Researcher: The target is a glycan binding protein Y3-like domain-containing protein from an unclassified Monosporascus.

Target sequence: MHTSFLVIVTAASSVLGGCFSGGENWATQKAIALSKAQDVCNNKYSKATFGSGQALGACYALDSDKQVDFVLEYIGGDTRTISAAECYDGFQKEINGCDHGGSTAYTNWKYTADPNAGACAPN

Starting minibinder: GMVRRYRRRAREDPSRIIIALVFRMSPGRFEALVGMARVEGDVFWRETDQSITLEARTLAEIERKVRRAVARRYGREALRRMRFDKSALRPNAV

Modeller: All structures and binding effects here are computed predictions, not measurements.

Researcher: What does F23H do? The binder's Phe23, in its first strand, rests against target Phe20, Thr112 and Asp114.

Modeller: It is expected to be a weaker binder than the start, and has no reliable pose. Smaller, more polar histidine probably covers this patch less well.

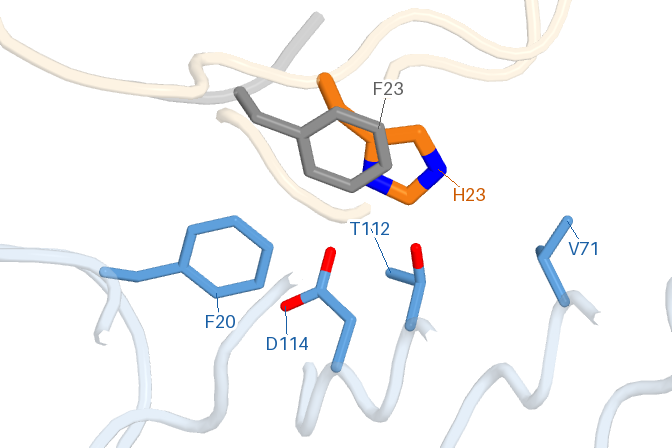
F23H beside target Phe20, Val71, Thr112 and Asp114, with the old side chain gray, the new one orange and target residues blue. Throughout, dashed lines are the polar contacts of just the one model drawn; the discussion ignores those that don't recur across predictions.

Researcher: And D85N? Binder Asp85 lies in a loop, with no lasting target contact.

Modeller: This candidate scores above the start and becomes the best design so far. The binder shifts, Asn85 hydrogen-bonds to target Asp114, and binder Arg24 pairs backbones with target Ser21. Removing a negative charge near an aspartate plausibly helps.

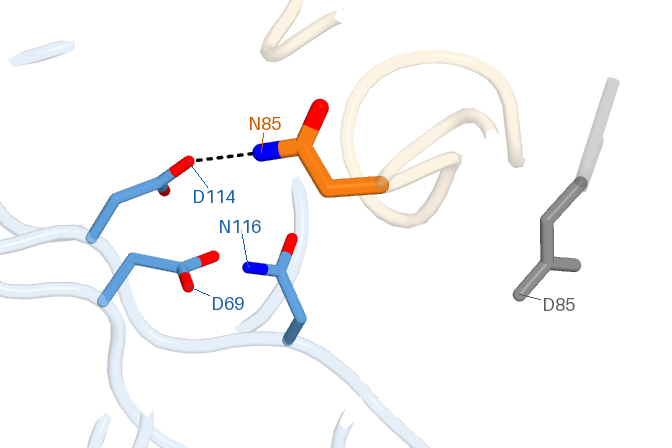
D85N near target Asp69, Asp114 and Asn116, with the old binder overlaid on the new pose.

Researcher: Keeping Asn85, what about L21N? The binder's first-strand Leu21 only grazes target Asp69 and Val71.

Modeller: It is far less likely to bind, by the model, and no dependable pose emerges. Such light contact hardly explains that; leucine may support the binder's own fold.

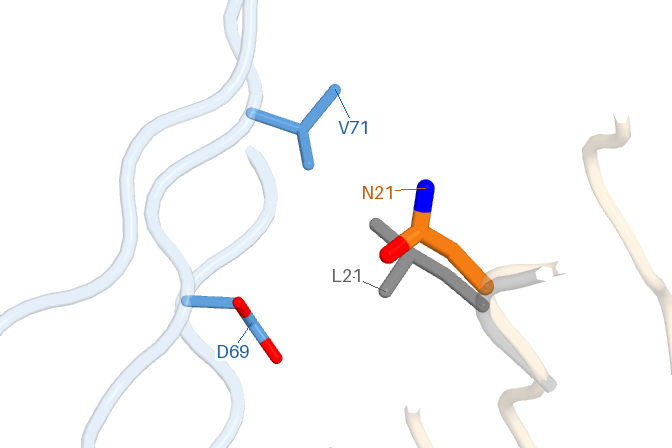
L21N near target Asp69 and Val71, with the variant overlaid on the earlier pose.

Researcher: How about R29P/F44Q? Binder Arg29, in the second strand, has no steady partner. Phe44, in the third, pairs backbones with target Cys59 and lies against it and Ala121.

Modeller: The pair scores below the best design so far, with an uncertain pose. Proline could disrupt its strand, or glutamine could sacrifice nonpolar packing; the effects can't be separated.

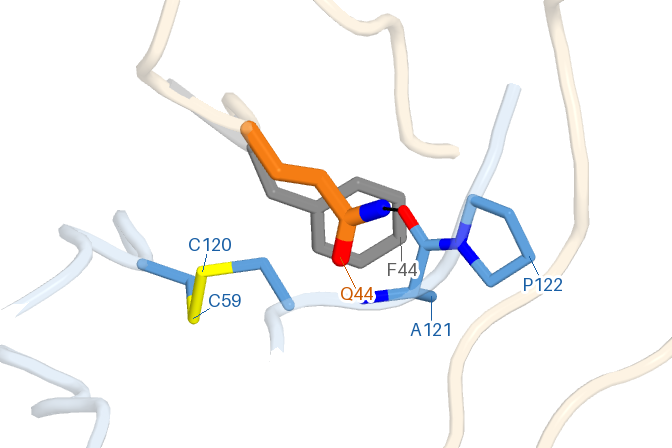
F44Q with target Cys59, Cys120, Ala121 and Pro122.

Researcher: And S87D? The binder's loop residue Ser87 hydrogen-bonds to target Asn116 and the Pro115 backbone.

Modeller: It scores about level, so serine stays. Asp87 still touches Asn116 and bonds to the target's Ala117 backbone, but approaches its negatively charged Glu24. Gains and costs may cancel.

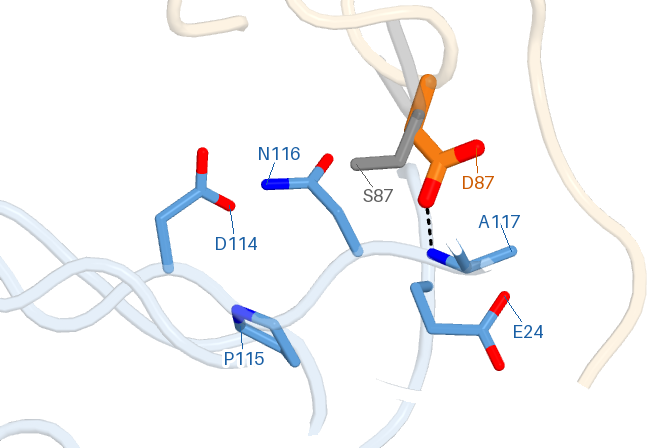
S87D with target Glu24, Pro115, Asn116 and Ala117.

Researcher: What of R46F/T48A? The binder's third-strand Arg46 lies against target Gly57, pairing backbones with it, and loop residue Thr48 hydrogen-bonds to the target's Ala55 backbone.

Modeller: This is expected to be a far stronger binder, and both mutations carry forward. Phe46 keeps the Gly57 contacts, while Ala48 pairs backbones with Ala55. Binder Pro27 and Phe44 also gain packing on target Ser21 and Cys120, respectively. A flat ring may suit the surface glycine leaves open, and alanine may ease strand pairing, but neither can be credited alone.

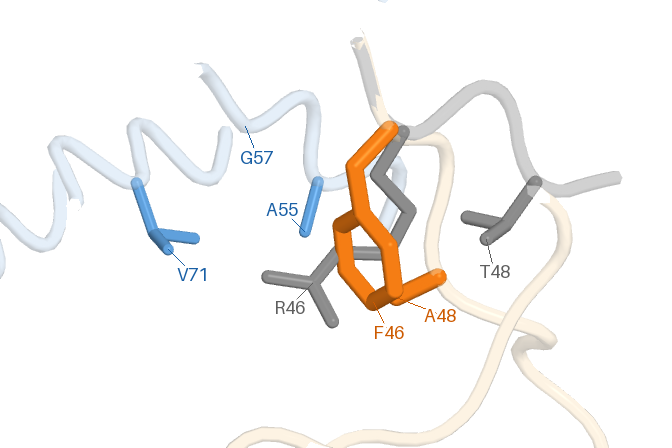
R46F/T48A with target Ala55, Gly57 and Val71.

Researcher: From there, E31Q/F46E? The binder's second-strand Glu31 forms a salt bridge with target Lys110, and Phe46 covers target Gly57.

Modeller: Binding becomes far less likely, by the model, with no trustworthy pose. Losing the salt bridge, replacing a ring with a charge, or both could be responsible.

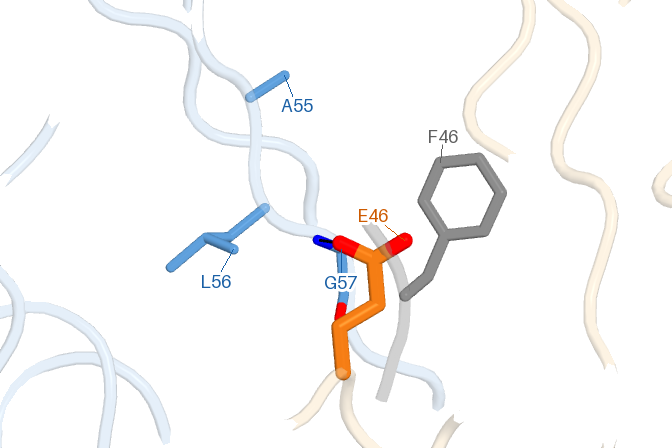
F46E with target Ala55, Leu56 and Gly57.

Researcher: What about E47D? Binder Glu47, in a loop, hydrogen-bonds to target Gln54 and leans on Leu56.

Modeller: It scores below the best design so far. Asp47 only brushes Leu56, the pose moves, and binder Ala48 loses its backbone bond to target Ala55. Aspartate keeps the charge but seems too short.

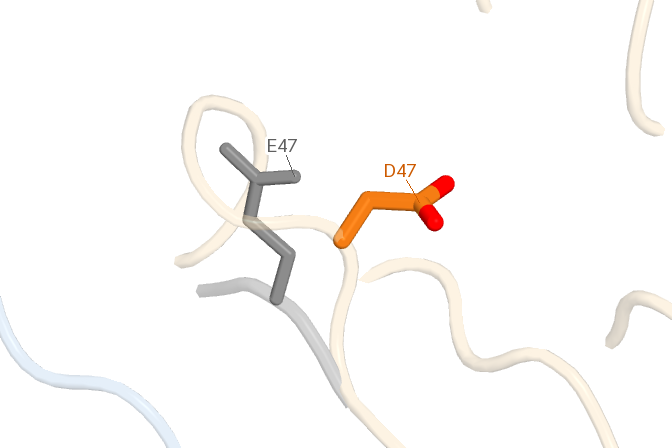
E47D, with the old binder overlaid on the new pose and no target residue close enough to draw.

Researcher: And E31Q alone, changing the binder's partner for target Lys110?

Modeller: A far weaker binder is expected. Gln31 scarcely reaches Lys110, and the shifted pose brings binder Arg29 near that like charge. Glutamine has nearly glutamate's shape, so the negative charge appears to be what matters.

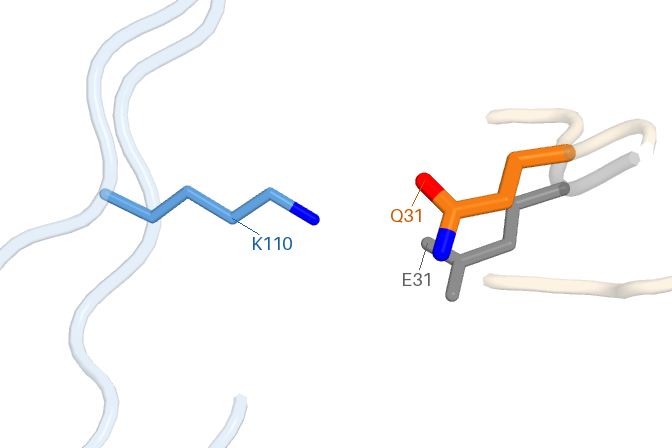
E31Q with target Lys110, the old binder overlaid on the new pose.

Researcher: What does L21H do, where the binder's leucine skims target Asp69 and Val71?

Modeller: It scores far below the best design so far. His21 only grazes Asp69, the binder moves, and its Pro27 leaves target Ser21. Together with the asparagine result, this suggests the position needs a nonpolar side chain.

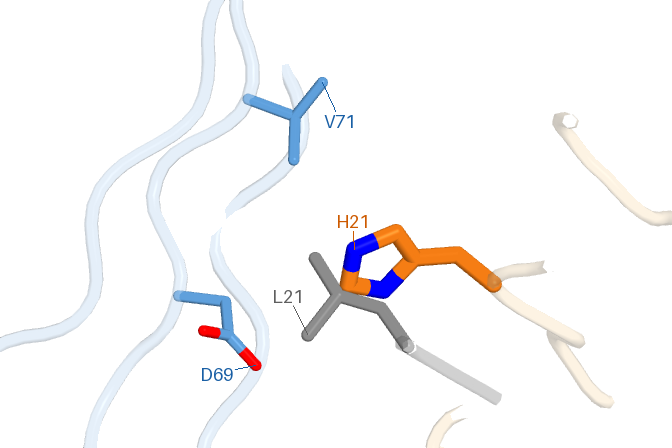
L21H with target Asp69 and Val71.

Researcher: How about F46Y/Q50L? Binder Phe46 sits on target Gly57, while loop residue Gln50 touches target Gly53 and hydrogen-bonds to the Ser52 backbone.

Modeller: This candidate is less likely to bind, by the model. In a shifted pose, Tyr46 adds packing on target Ala58 and Cys59 and a hydrogen bond to Asp69, but Leu50 merely brushes Ala55. Losing glutamine's bond may outweigh those gains, though either mutation could be the cause.

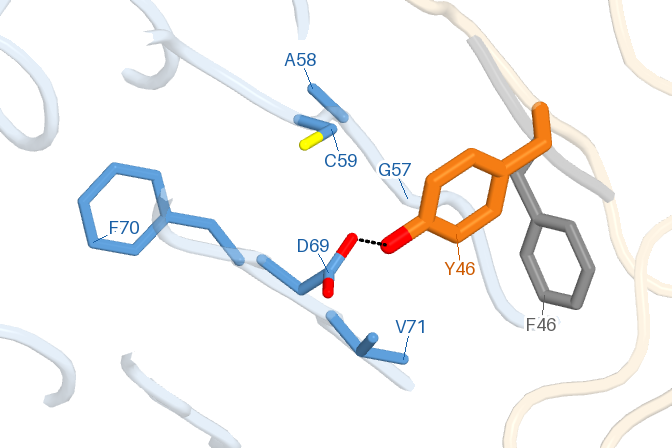
F46Y with target Gly57, Ala58, Cys59 and Asp69.

Researcher: And V43F? The binder's third-strand Val43 makes only slight contact with target Cys59.

Modeller: It is expected to be a far weaker binder. Phe43 reaches target Lys44 and Ala58, but binder Glu47 and Ala48 lose their contacts with target Leu56 and Ala55. The bulky ring may disturb how the strand lies.

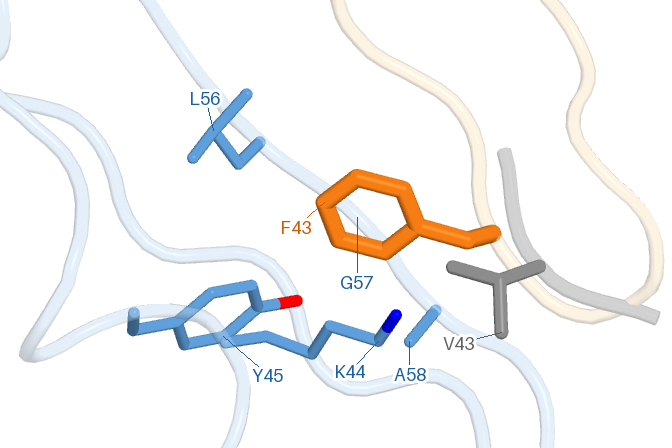
V43F with target Lys44, Tyr45 and Ala58, the old binder overlaid on the new pose.

Researcher: What about F46H, changing the binder's ring over target Gly57?

Modeller: It scores far below the best design so far. His46 keeps the Gly57 contacts, yet the neighboring contacts with target Leu56 and Ala55 made by binder Glu47 and Ala48 go. A ring alone seems insufficient; phenylalanine's larger, nonpolar face probably matters.

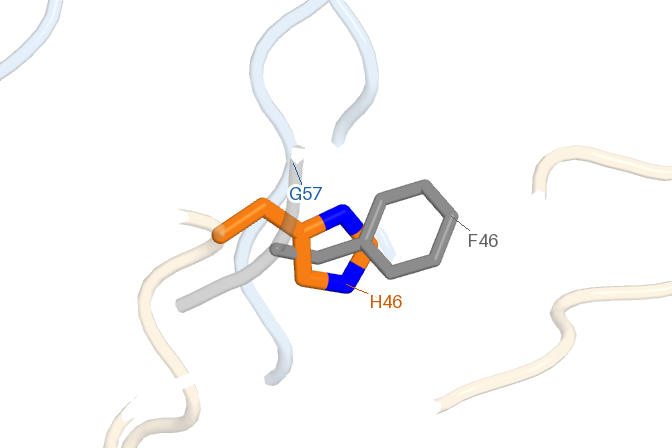
F46H with target Gly57.

Researcher: And E31L/S87N? Binder Glu31 pairs with target Lys110, and Ser87 now packs and hydrogen-bonds with target Asn116 and Ala117.

Modeller: By the model, this is far less likely to bind. Neither new residue holds a steady contact, and the shifted binder's Phe23 leaves target Phe20 and Asp114. Losing the salt bridge could suffice, judging by E31Q, so Asn87's share is unclear.

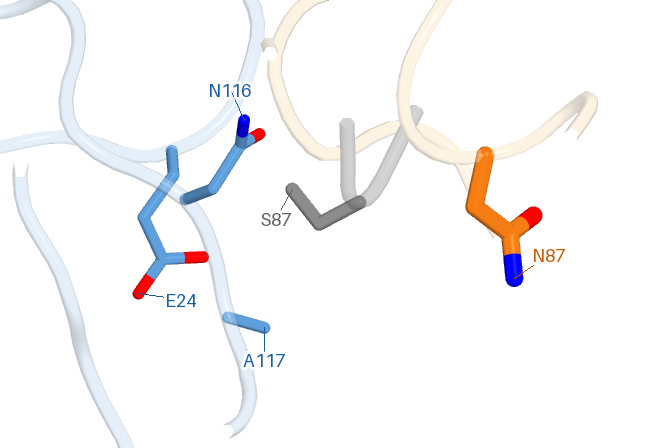
S87N with target Glu24, Asn116 and Ala117.

Researcher: What does V43D do, replacing the binder's valine that grazes target Cys59?

Modeller: It is expected to be a stronger binder and becomes the best design so far. Asp43 rests on target Tyr60 and hydrogen-bonds to the Ala61 backbone. As the pose shifts, binder Phe23 trades target Phe20 for Asp69 and Val71, and binder Leu33 meets target Ala55. A short hydrogen-bond acceptor apparently suits this spot better than a bulky ring.

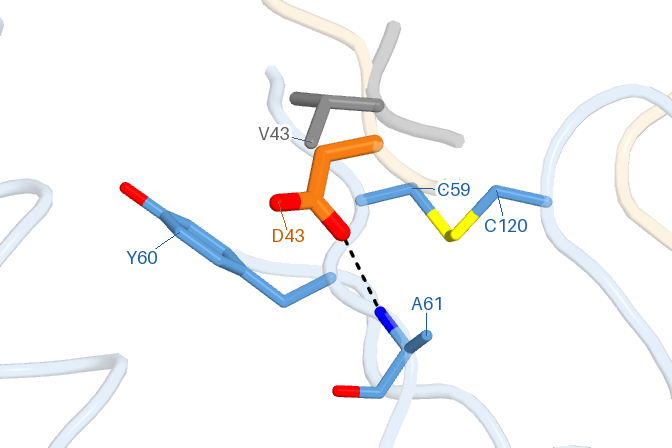
V43D with target Cys59, Tyr60, Ala61 and Cys120.

Researcher: With Asp43 kept, what about D42Y? The binder's loop residue Asp42 lightly touches target Ala61 and Cys120.

Modeller: It scores below the best design so far. Tyr42 pairs backbones with target Cys59 and packs on it, Cys120, Ala121 and Pro122. However, the pose moves, and binder Phe23 and Leu33 lose their newly gained contacts, which may cost more than tyrosine adds.

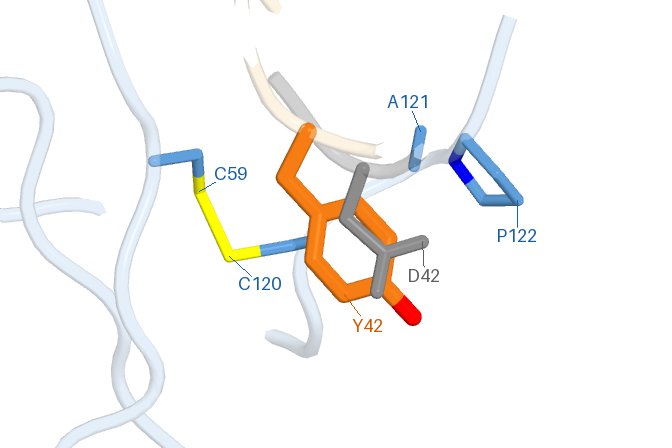
D42Y with target Cys59, Cys120, Ala121 and Pro122, the old binder overlaid on the new pose.

Researcher: Which design is best overall?

Modeller: The one carrying V43D/R46F/T48A/D85N. It is expected to be a far stronger binder than the start, and its modelled interface is confident.

Its sequence: GMVRRYRRRAREDPSRIIIALVFRMSPGRFEALVGMARVEGDDFWFEADQSITLEARTLAEIERKVRRAVARRYGREALRRMRFNKSALRPNAV

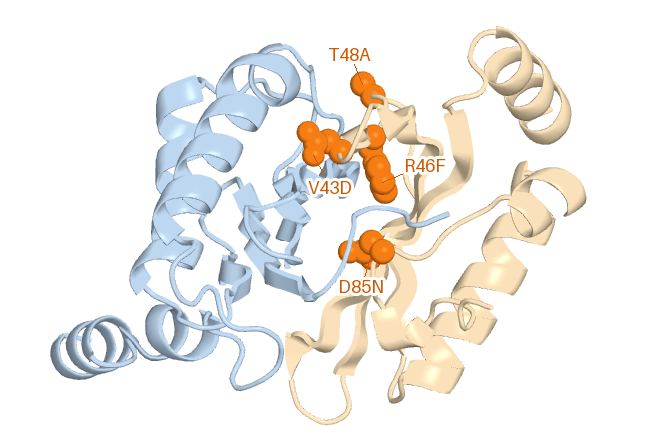
The final complex, with the target pale blue, the binder pale orange and side chains differing from the start as orange spheres.

Researcher: What does this target want from a binder?

Modeller: The predictions favor a strand paired with the target's Gly57 and Cys59 backbone, through binder Phe46 and Phe44, with short, polar Asp43 reaching the target's Ala61 backbone. Ala48 belongs to the favored design, though its own contribution is unresolved.

Alongside, they favor nonpolar binder residues: Leu21, which ends up on target Gly57, and Phe23, over target Asp69, Val71, Thr112 and Asp114. Binder position 31 needs a negative charge for target Lys110, and glutamate is preferred to aspartate at 47. Neutral Asn85 suits the nearby target aspartates, finally bonding to Asp69.

They disfavor polar replacements at binder positions 21 and 23, histidine at 46, neutralizing Glu31, and bulky rings at 42 or 43, whose extra contacts come with losses elsewhere.